Nanobody variants against cellulose synthase

The target was cellulose synthase from Sphaerotilus sulfidivorans, possibly a single domain of it.

Target sequence: MPSVTESRQLATKRKNLQYPRKCHATIPRISGNRRHFCRIDKFSQLLQAMKRPTSDHEYHQQHQCSRQWRPFLFCLGQELAERLGPDGARALMRRLGGAMSRERPLPALELLPDLEAAMNALWSDMDWGWVELQDTGDALRIVHHCAPLDAAFGVSARAWSGALLEGAYEQWLKAAGAGDRLRVRQMPGSSSSPDTTLVFVLTS

Starting nanobody, numbered sequentially along the chain: QVQLQESGGGLVQPGGSLRLSCAASGTILSFLSRGWYRQAPGKERELVASIRSSGRTKYAESVEGRFTISRDNVKNTLYLQMNSLKPEDTAMYYCRDNLSNSWGQGTQVTVSS

Co-folded model of the target and the binder:
Amino acid sequence: MPSVTESRQLATKRKNLQYPRKCHATIPRISGNRRHFCRIDKFSQLLQAMKRPTSDHEYHQQHQCSRQWRPFLFCLGQELAERLGPDGARALMRRLGGAMSRERPLPALELLPDLEAAMNALWSDMDWGWVELQDTGDALRIVHHCAPLDAAFGVSARAWSGALLEGAYEQWLKAAGAGDRLRVRQMPGSSSSPDTTLVFVLTS
Amino acid sequence: QVQLQESGGGLVQPGGSLRLSCAASGTILSFLSRGWYRQAPGKERELVASIRSSGRTKYAESVEGRFTISRDNVKNTLYLQMNSLKPEDTAMYYCRDNLSNSWGQGTQVTVSS
């Protein structure tokens, strides 16, 4: 086994070369709790995700999150869910989504298609997929395509990761004039494997 | 909060015309679905006309061809042009913001000679 230093240099210089270092040698604990290790056995899962895709669809899924950040975001998500529980993780994600939208505000717009186009310009700039806004008469339906959430946090995080988009859309719509009583909520069963489409509703 | 204020009602003779206005203020998405409803004495409130963000409109059968709903998103105002008015159009007319389920106080339309 190469040394820790040699392993990091090899991984940096020869991308997709076989190691990481063993996790207990190179990945520090995220908190003071002795049982909060980033799961070392997850390194094999990261290497599996780097394998050559077997379809165009699989290729695109593998490229929705930078390889530089993917292992960090996956481990971060696992730690947040473990420490905060699903409700806490959802609440954090809603706040983060709101903050992301506050940093990238929309211009004042008069029409729903113009609002949709402005949102899509921002999503495209971030490589976060695209959105379709649908006025159903009694609600505003929000369909977000190709979100990178599974690639970043893993499929197991679907219980809470969609709340990030709840917060993001809620912030933009509140700024556009939605009342404080209106909330953006992900619709039950709206995401499906392998599809990364998520559906939300703005309603009272 | 959403505030809706109707105006333009009044007394008119059969065959006459009125234009109702609904000014909206507060925290409202002015470009989403809204509608006009009416309630005659002793009857249930009924949809008269609605308009969606696409401009698509829907009318009660009893008013189709005579009434026209429109909106001005810059002024945050919803309109109902009522032509060829009949005595059975006599009612209190209400503006509704569908998303927030908010109602105005209403404006009376009375059609009689």
């Amino acid at each position: 086994m190469p040394s820790v230093t040699e392993s990091r240099q090899l991984a940096t210089k020869r991308k997709n070369l076989q190691y990481p270092r063993k996790c207990h040698a190179t990945i520090p604990r995220i908190s003071g709790n002795r049982r909060h290790f980033c799961r070392i056995d997850k390194f094999s899962q990261l290497l599996q995700a780097m394998k050559r895709p077997t379809s165009d669809h699989e290729y695109h899924q593998q490229h929705q999150c930078s390889r530089q950040w993917r292992p960090f975001l996956f481990c971060l998500g696992q730690e947040l869910a473990e420490r905060l529980g699903p409700d806490g993780a959802r609440a954090l994600m809603r706040r983060l989504g709101g903050a992301m939208s506050r940093e990238r505000p929309l211009p004042a717009l008069e029409l729903l298609p113009d609002l949709e186009a402005a949102m899509n310009a921002l999503w495209s700039d971030m490589d976060w997929g695209w959105v379709e806004l649908q006025d159903t008469g009694d609600a505003l339906r929000i369909v977000h395509h190709c979100a990178p959430l599974d690639a970043a946090f893993g499929v197991s995080a679907r219980a809470w990761s969609g709340a990030l988009l709840e917060g993001a859309y809620e912030q933009w719509l509140k700024a556009a004039g939605a009342g404080d009583r209106l909330r953006v909520r992900q619709m039950p069963g709206s995401s499906s494997s392998p599809d990364t489409t998520l559906v939300f509703v703005l309603t009272s | 909060q959403v505030q809706l204020q109707e105006s333009g009602g009044g007394l008119v003779q059969p065959g006459g015309s009125l234009r109702l206005s609904c000014a909206a203020s507060g925290t409202i998405l002015s470009f989403l679905s809204r509608g006009w409803y009416r309630q005659a004495p002793g009857k249930e409130r009924e949809l008269v006309a609605s308009i969606r963000s696409s401009g698509r409109t829907k009318y009660a059968e009893s008013v189709e061809g005579r009434f026209t709903i429109s909106r001005d998103n810059v002024k945050n105002t919803l309109y109902l042009q009522m032509n060829s008015l009949k005595p059975e159009d006599t009612a209190m007319y209400y503006c509704r913001d569908n998303l927030s389920n908010s109602w105005g106080q209403g404006t009376q339309v009375t059609v009689s000679s």

All structures and binding effects described here were computed, not measured.

The first variant, S33A with S53T, placed below the starting design in predicted binding. The binder's Ser33 (CDR1) and Ser53 (CDR2) had both hydrogen-bonded to target Asp135. Alanine has no hydroxyl and threonine adds a methyl beside it, so either could have disturbed this pairing, but the variant gave no reliable pose to inspect.

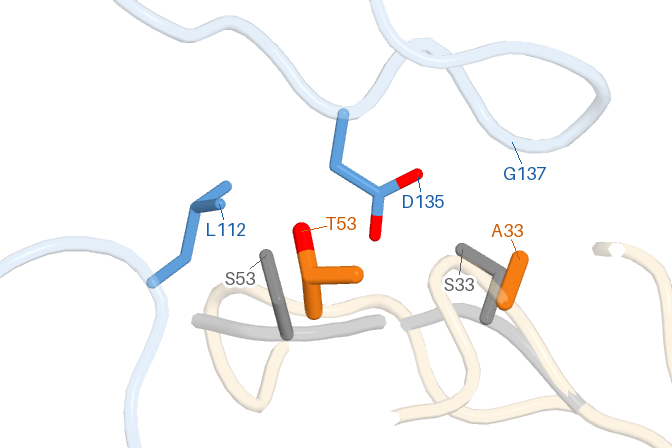
S53T and S33A overlaid on the earlier pose near target Leu112, Asp135 and Gly137, with old side chains gray, new ones orange and target residues blue. Throughout, dashed lines are the polar contacts of just the one model drawn; some don't hold up in repeat predictions, and the text doesn't count them.

With the starting design as the baseline, F31N plus L99A lowered predicted affinity. Binder Phe31 had rested against target Glu110, Leu111, Leu112 and Leu115, and Leu99 (CDR3) against target Ala139, Leu182 and Leu202. The new pose was uncertain, but a polar asparagine and a short alanine probably covered these greasy patches poorly.

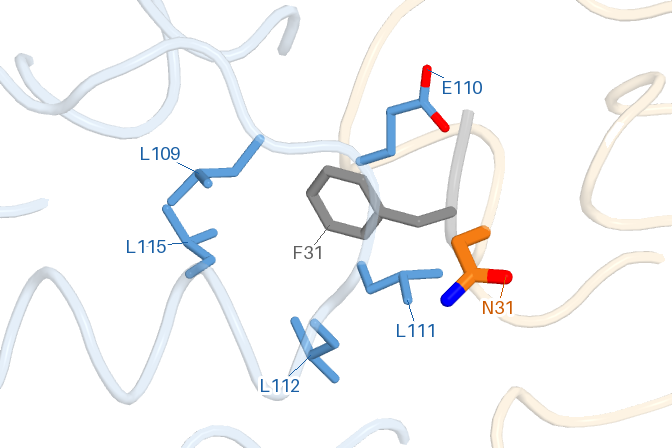
F31N beside target Leu109, Glu110, Leu111, Leu112 and Leu115.

With L29F and L32Y in CDR1, affinity was expected to decrease. Binder Leu29 had lain against target Ala176 to Ala178, and Leu32 against target Leu112 and Asp135. The larger rings may not have fitted, though the model could not place this variant with confidence.

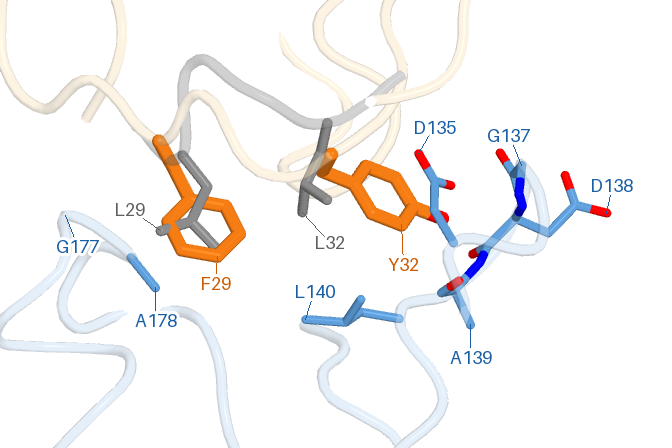
L32Y and L29F near target Asp135, Ala139, Leu140, Gly177 and Ala178.

Computed affinity following I28L and L32I turned out about unchanged. Binder Leu28 settled against target Ala176, which isoleucine had only grazed, and Ser33 gained a hydrogen bond to the backbone of target Gly137. Binder Ile32, however, gave up the packing on target Leu112 and only brushed Asp135 and Leu140. Gains and losses may have cancelled, and the starting design remained the working design.

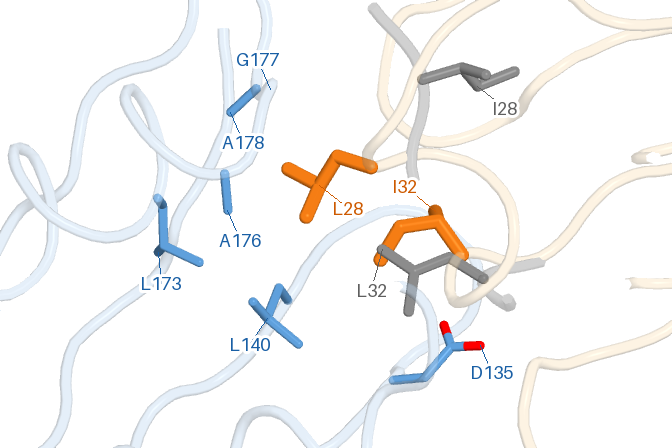
I28L and L32I near target Asp135, Leu140, Ala176 and Gly177, with the old binder overlaid on the new pose.

When T27N, F31I and L99F were applied, binding was predicted to strengthen, and this variant became the working design. The pose shifted. Binder Phe99 lay against target Leu173, Ala176 to Ala178 and Leu202, and made a backbone hydrogen bond with Gly179. Binder Ile31 met target Leu112, Leu115 and Leu140, while Asn27 made no lasting contact.

Elsewhere, binder Ser30 gained a backbone hydrogen bond with target Glu110, Leu29 reached target Leu109, and Leu32 traded target Leu112 for Ala139. Binder Ser33 lost its side-chain bond to target Asp135. A better hydrophobic fit plausibly explained the gain, but no mutation could be credited alone.

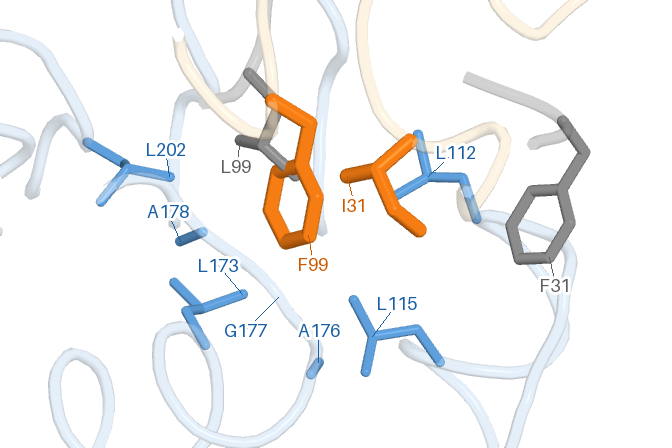
L99F and F31I among target Leu112, Leu115, Leu173, Ala176 and Leu202, with the old binder overlaid on the new pose.

Modelling of S30G, S53R and F99K put the variant far below the working design, with no dependable pose. Lysine would bring a charge to the nonpolar site of binder Phe99, arginine might crowd target Asp135 where serine had fitted, and glycine could loosen the backbone bonded to target Glu110.

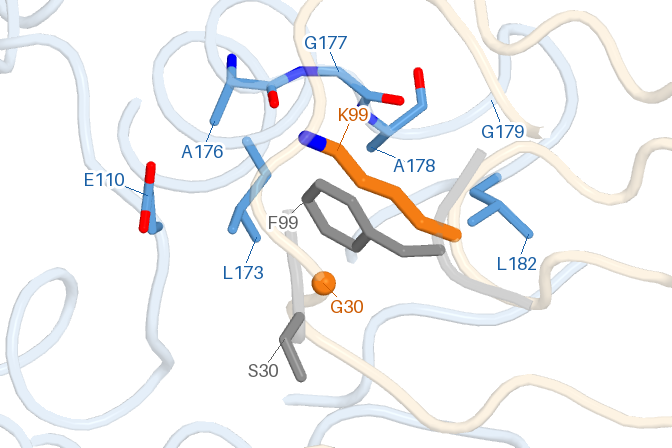
F99K and S30G overlaid on the earlier pose near target Glu110, Leu173, Ala176 and Gly179.

Relative to the working design, R52F with S100F sharply lowered predicted affinity. Binder Arg52 had hydrogen-bonded to the backbone of target Asp135 and Thr136, and Ser100 had skimmed target Gly177 to Gly179. Phenylalanine cannot make those bonds and may have been too bulky at 100, but without a trustworthy pose the cause stayed open.

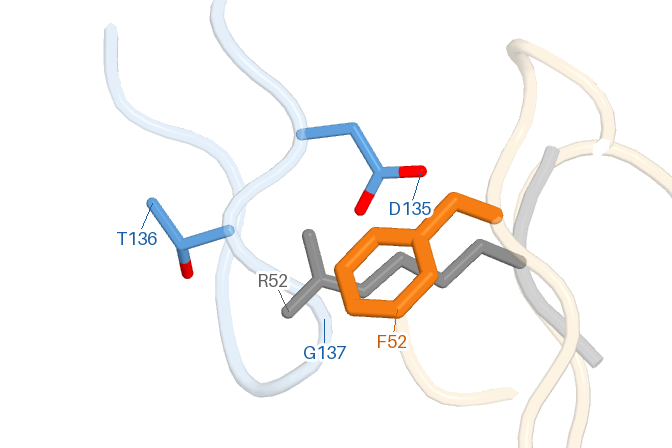
R52F beside target Asp135, Thr136 and Gly137.

With N98L and S100T in CDR3, affinity was expected to increase, and both were carried forward. Binder Asn98 had hydrogen-bonded to the backbone of target Gly137, whereas Leu98 packed against target Asp138. Binder Thr100 stayed at the fringe, as serine had, and Arg52 gained contact with target Gly137. The added packing may have outweighed the lost bond.

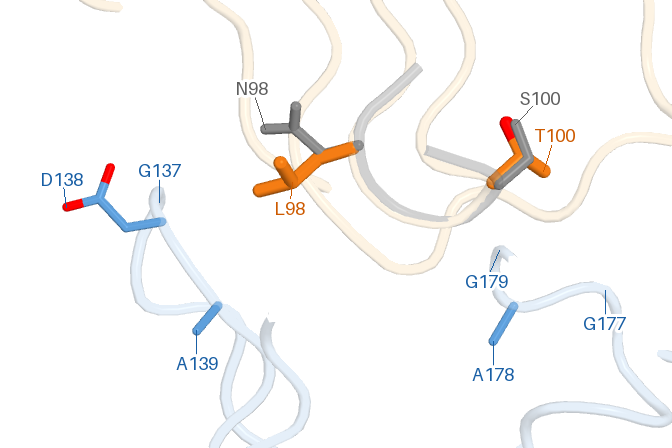
N98L and S100T near target Gly137 to Ala139 and Gly177 to Gly179.

Predicted affinity following I28T and R52E came out lower. Binder Glu52 lost arginine's backbone hydrogen bonds and put a negative charge close to target Asp135, a likely source of repulsion. Target Ala139 lost contact with binder Leu32 and gained it with Leu98. Neither residue at binder position 28 touched the target consistently.

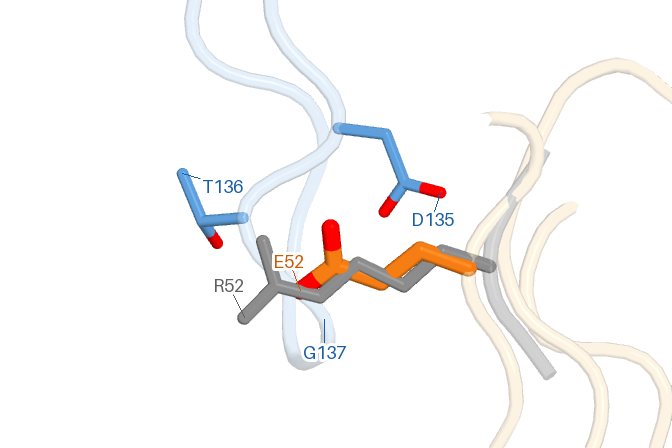
R52E beside target Asp135, Thr136 and Gly137.

When L32I and R52K were applied, modelled binding weakened greatly. Binder Lys52 kept the charge and still lay along target Asp135 to Gly137, but made neither of arginine's hydrogen bonds. Binder Ile32 kept target Asp135 and Leu140 but lost Ala139. An earlier variant had tolerated L32I, though in another pose, so either mutation could have contributed.

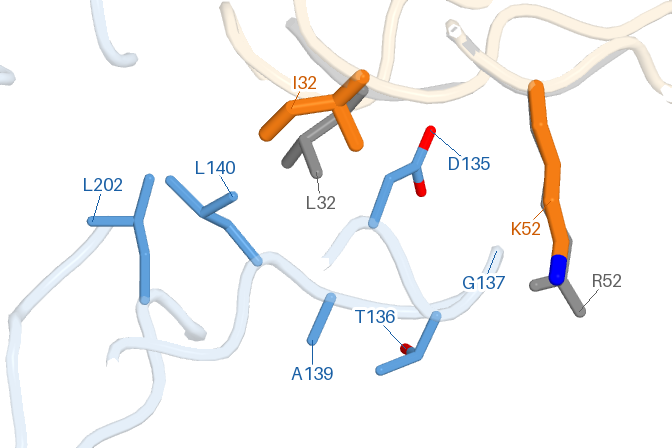
R52K and L32I near target Asp135 to Gly137, Ala139 and Leu140.

Modelling of R52Y with S54T placed this variant above the working design, which it replaced. Binder Tyr52 packed along target Asp135 to Gly137 without arginine's hydrogen bonds, so those bonds were apparently dispensable, perhaps because a flat ring covered the loop well. Binder Leu98 gained target Ala139, and position 54 stayed out of steady contact. Phenylalanine at 52 had fared much worse, but in the company of S100F, so the value of tyrosine's hydroxyl was unresolved.

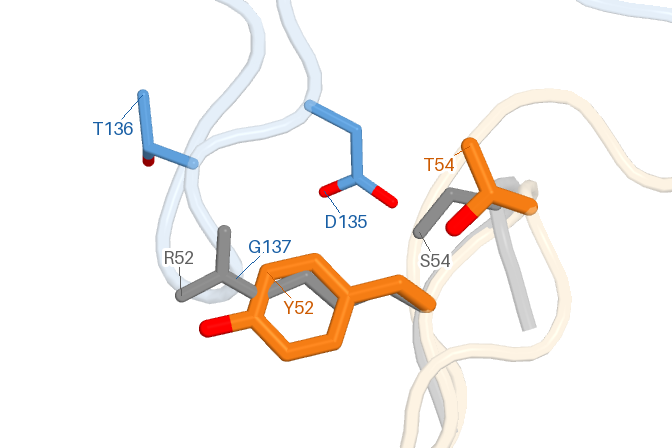
R52Y and S54T near target Asp135, Thr136 and Gly137.

Against this new baseline, I28T with T100S greatly lowered predicted affinity. Binder positions 28 and 100 made little or no contact before or after. Binder Ile31 lost target Leu111 and Leu32 lost target Ala139, while Tyr52 gained a hydrogen bond to the backbone of target Thr136. These small changes did not explain so large a drop.

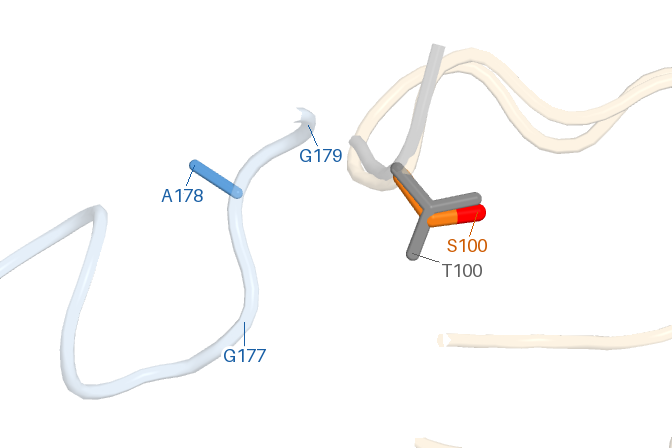
T100S beside target Gly177, Ala178 and Gly179.

With I28T and S30A, affinity was expected to fall. Binder Ala30 kept the backbone hydrogen bond with target Glu110, but Leu32 again lost target Ala139. That loss accompanied every variant containing I28T, suggesting that binder Ile28 helped shape CDR1, although the mutation was never tested alone.

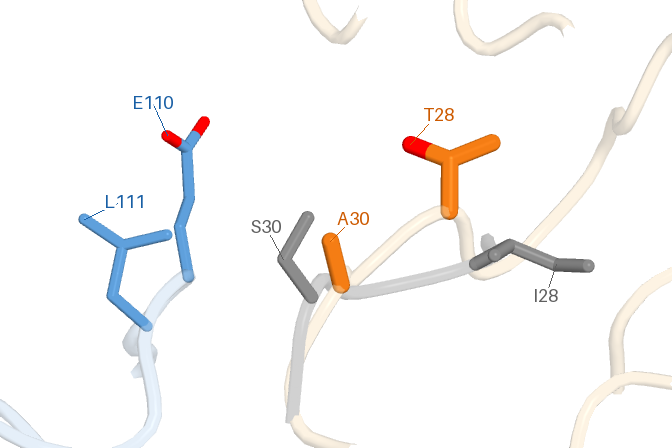
S30A and I28T near target Glu110 and Leu111.

Computed affinity following S53V and F99M turned out far lower, and no convincing pose emerged. Valine lacks the hydroxyl with which binder Ser53 had bonded to target Asp135, and flexible methionine may have been a poor substitute for the ring of binder Phe99.

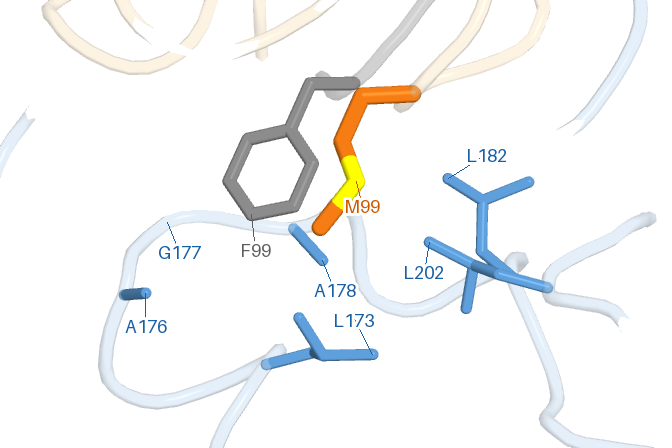
F99M among target Leu173, Ala176 to Ala178, Leu182 and Leu202.

When S30E, I31L and T100Y were applied, binding was predicted to weaken. Binder Glu30 lost the backbone bond with target Glu110, possibly through charge repulsion. Binder Leu31 kept target Leu111 but lost Leu112 and Leu115. Binder Tyr100 reached target Gly177, while its neighbour Phe99 lost target Leu173. Both hydrophobic patches thus seemed less well covered.

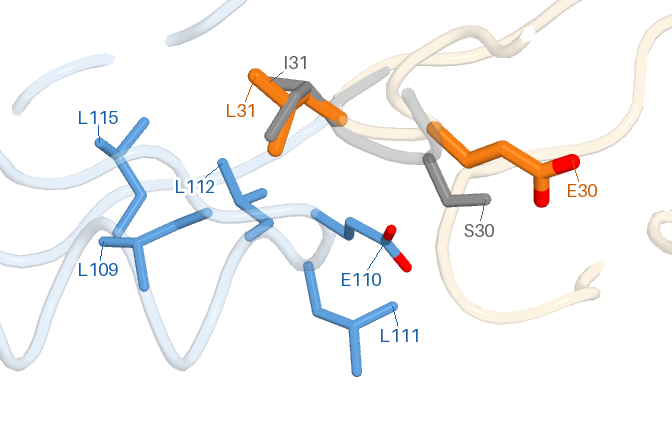
I31L and S30E beside target Leu109 to Leu112 and Leu115.

The best design overall carried T27N, F31I, R52Y, S54T, N98L, L99F and S100T. Its predicted binding was far better than that of the starting design, with moderate confidence in the modelled interface.

Final sequence: QVQLQESGGGLVQPGGSLRLSCAASGNILSILSRGWYRQAPGKERELVASIYSTGRTKYAESVEGRFTISRDNVKNTLYLQMNSLKPEDTAMYYCRDLFTNSWGQGTQVTVSS

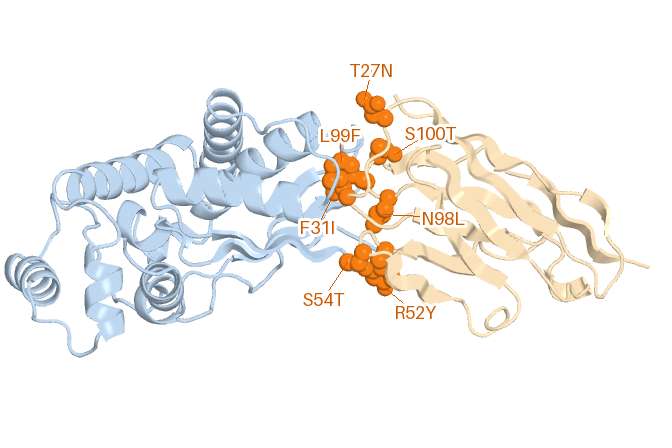
The final complex, with the target pale blue, the binder pale orange and side chains that differ from the start as orange spheres.

The predictions favored a binder that covered two hydrophobic patches and held the Asp135 loop. The first patch, target Leu111, Leu112 and Leu115, suited a branched isoleucine at binder position 31, next to a backbone bond from Ser30 to target Glu110. The second, around target Leu173, Ala176 and Leu202, suited phenylalanine at 99. Target Asp135 was best met by small serines at 33 and 53, with tyrosine at 52 lying along the loop and leucines at 32 and 98 reaching target Ala139. Binder Ile28 and Thr100 seemed worth keeping despite little contact.

The predictions disfavored acidic side chains near target Asp135 or Glu110, replacement of binder Ser53, polar, small or flexible residues on the hydrophobic patches, and large rings at binder positions 29, 32 and 100. Because every variant combined mutations, these single-position preferences remained inferences.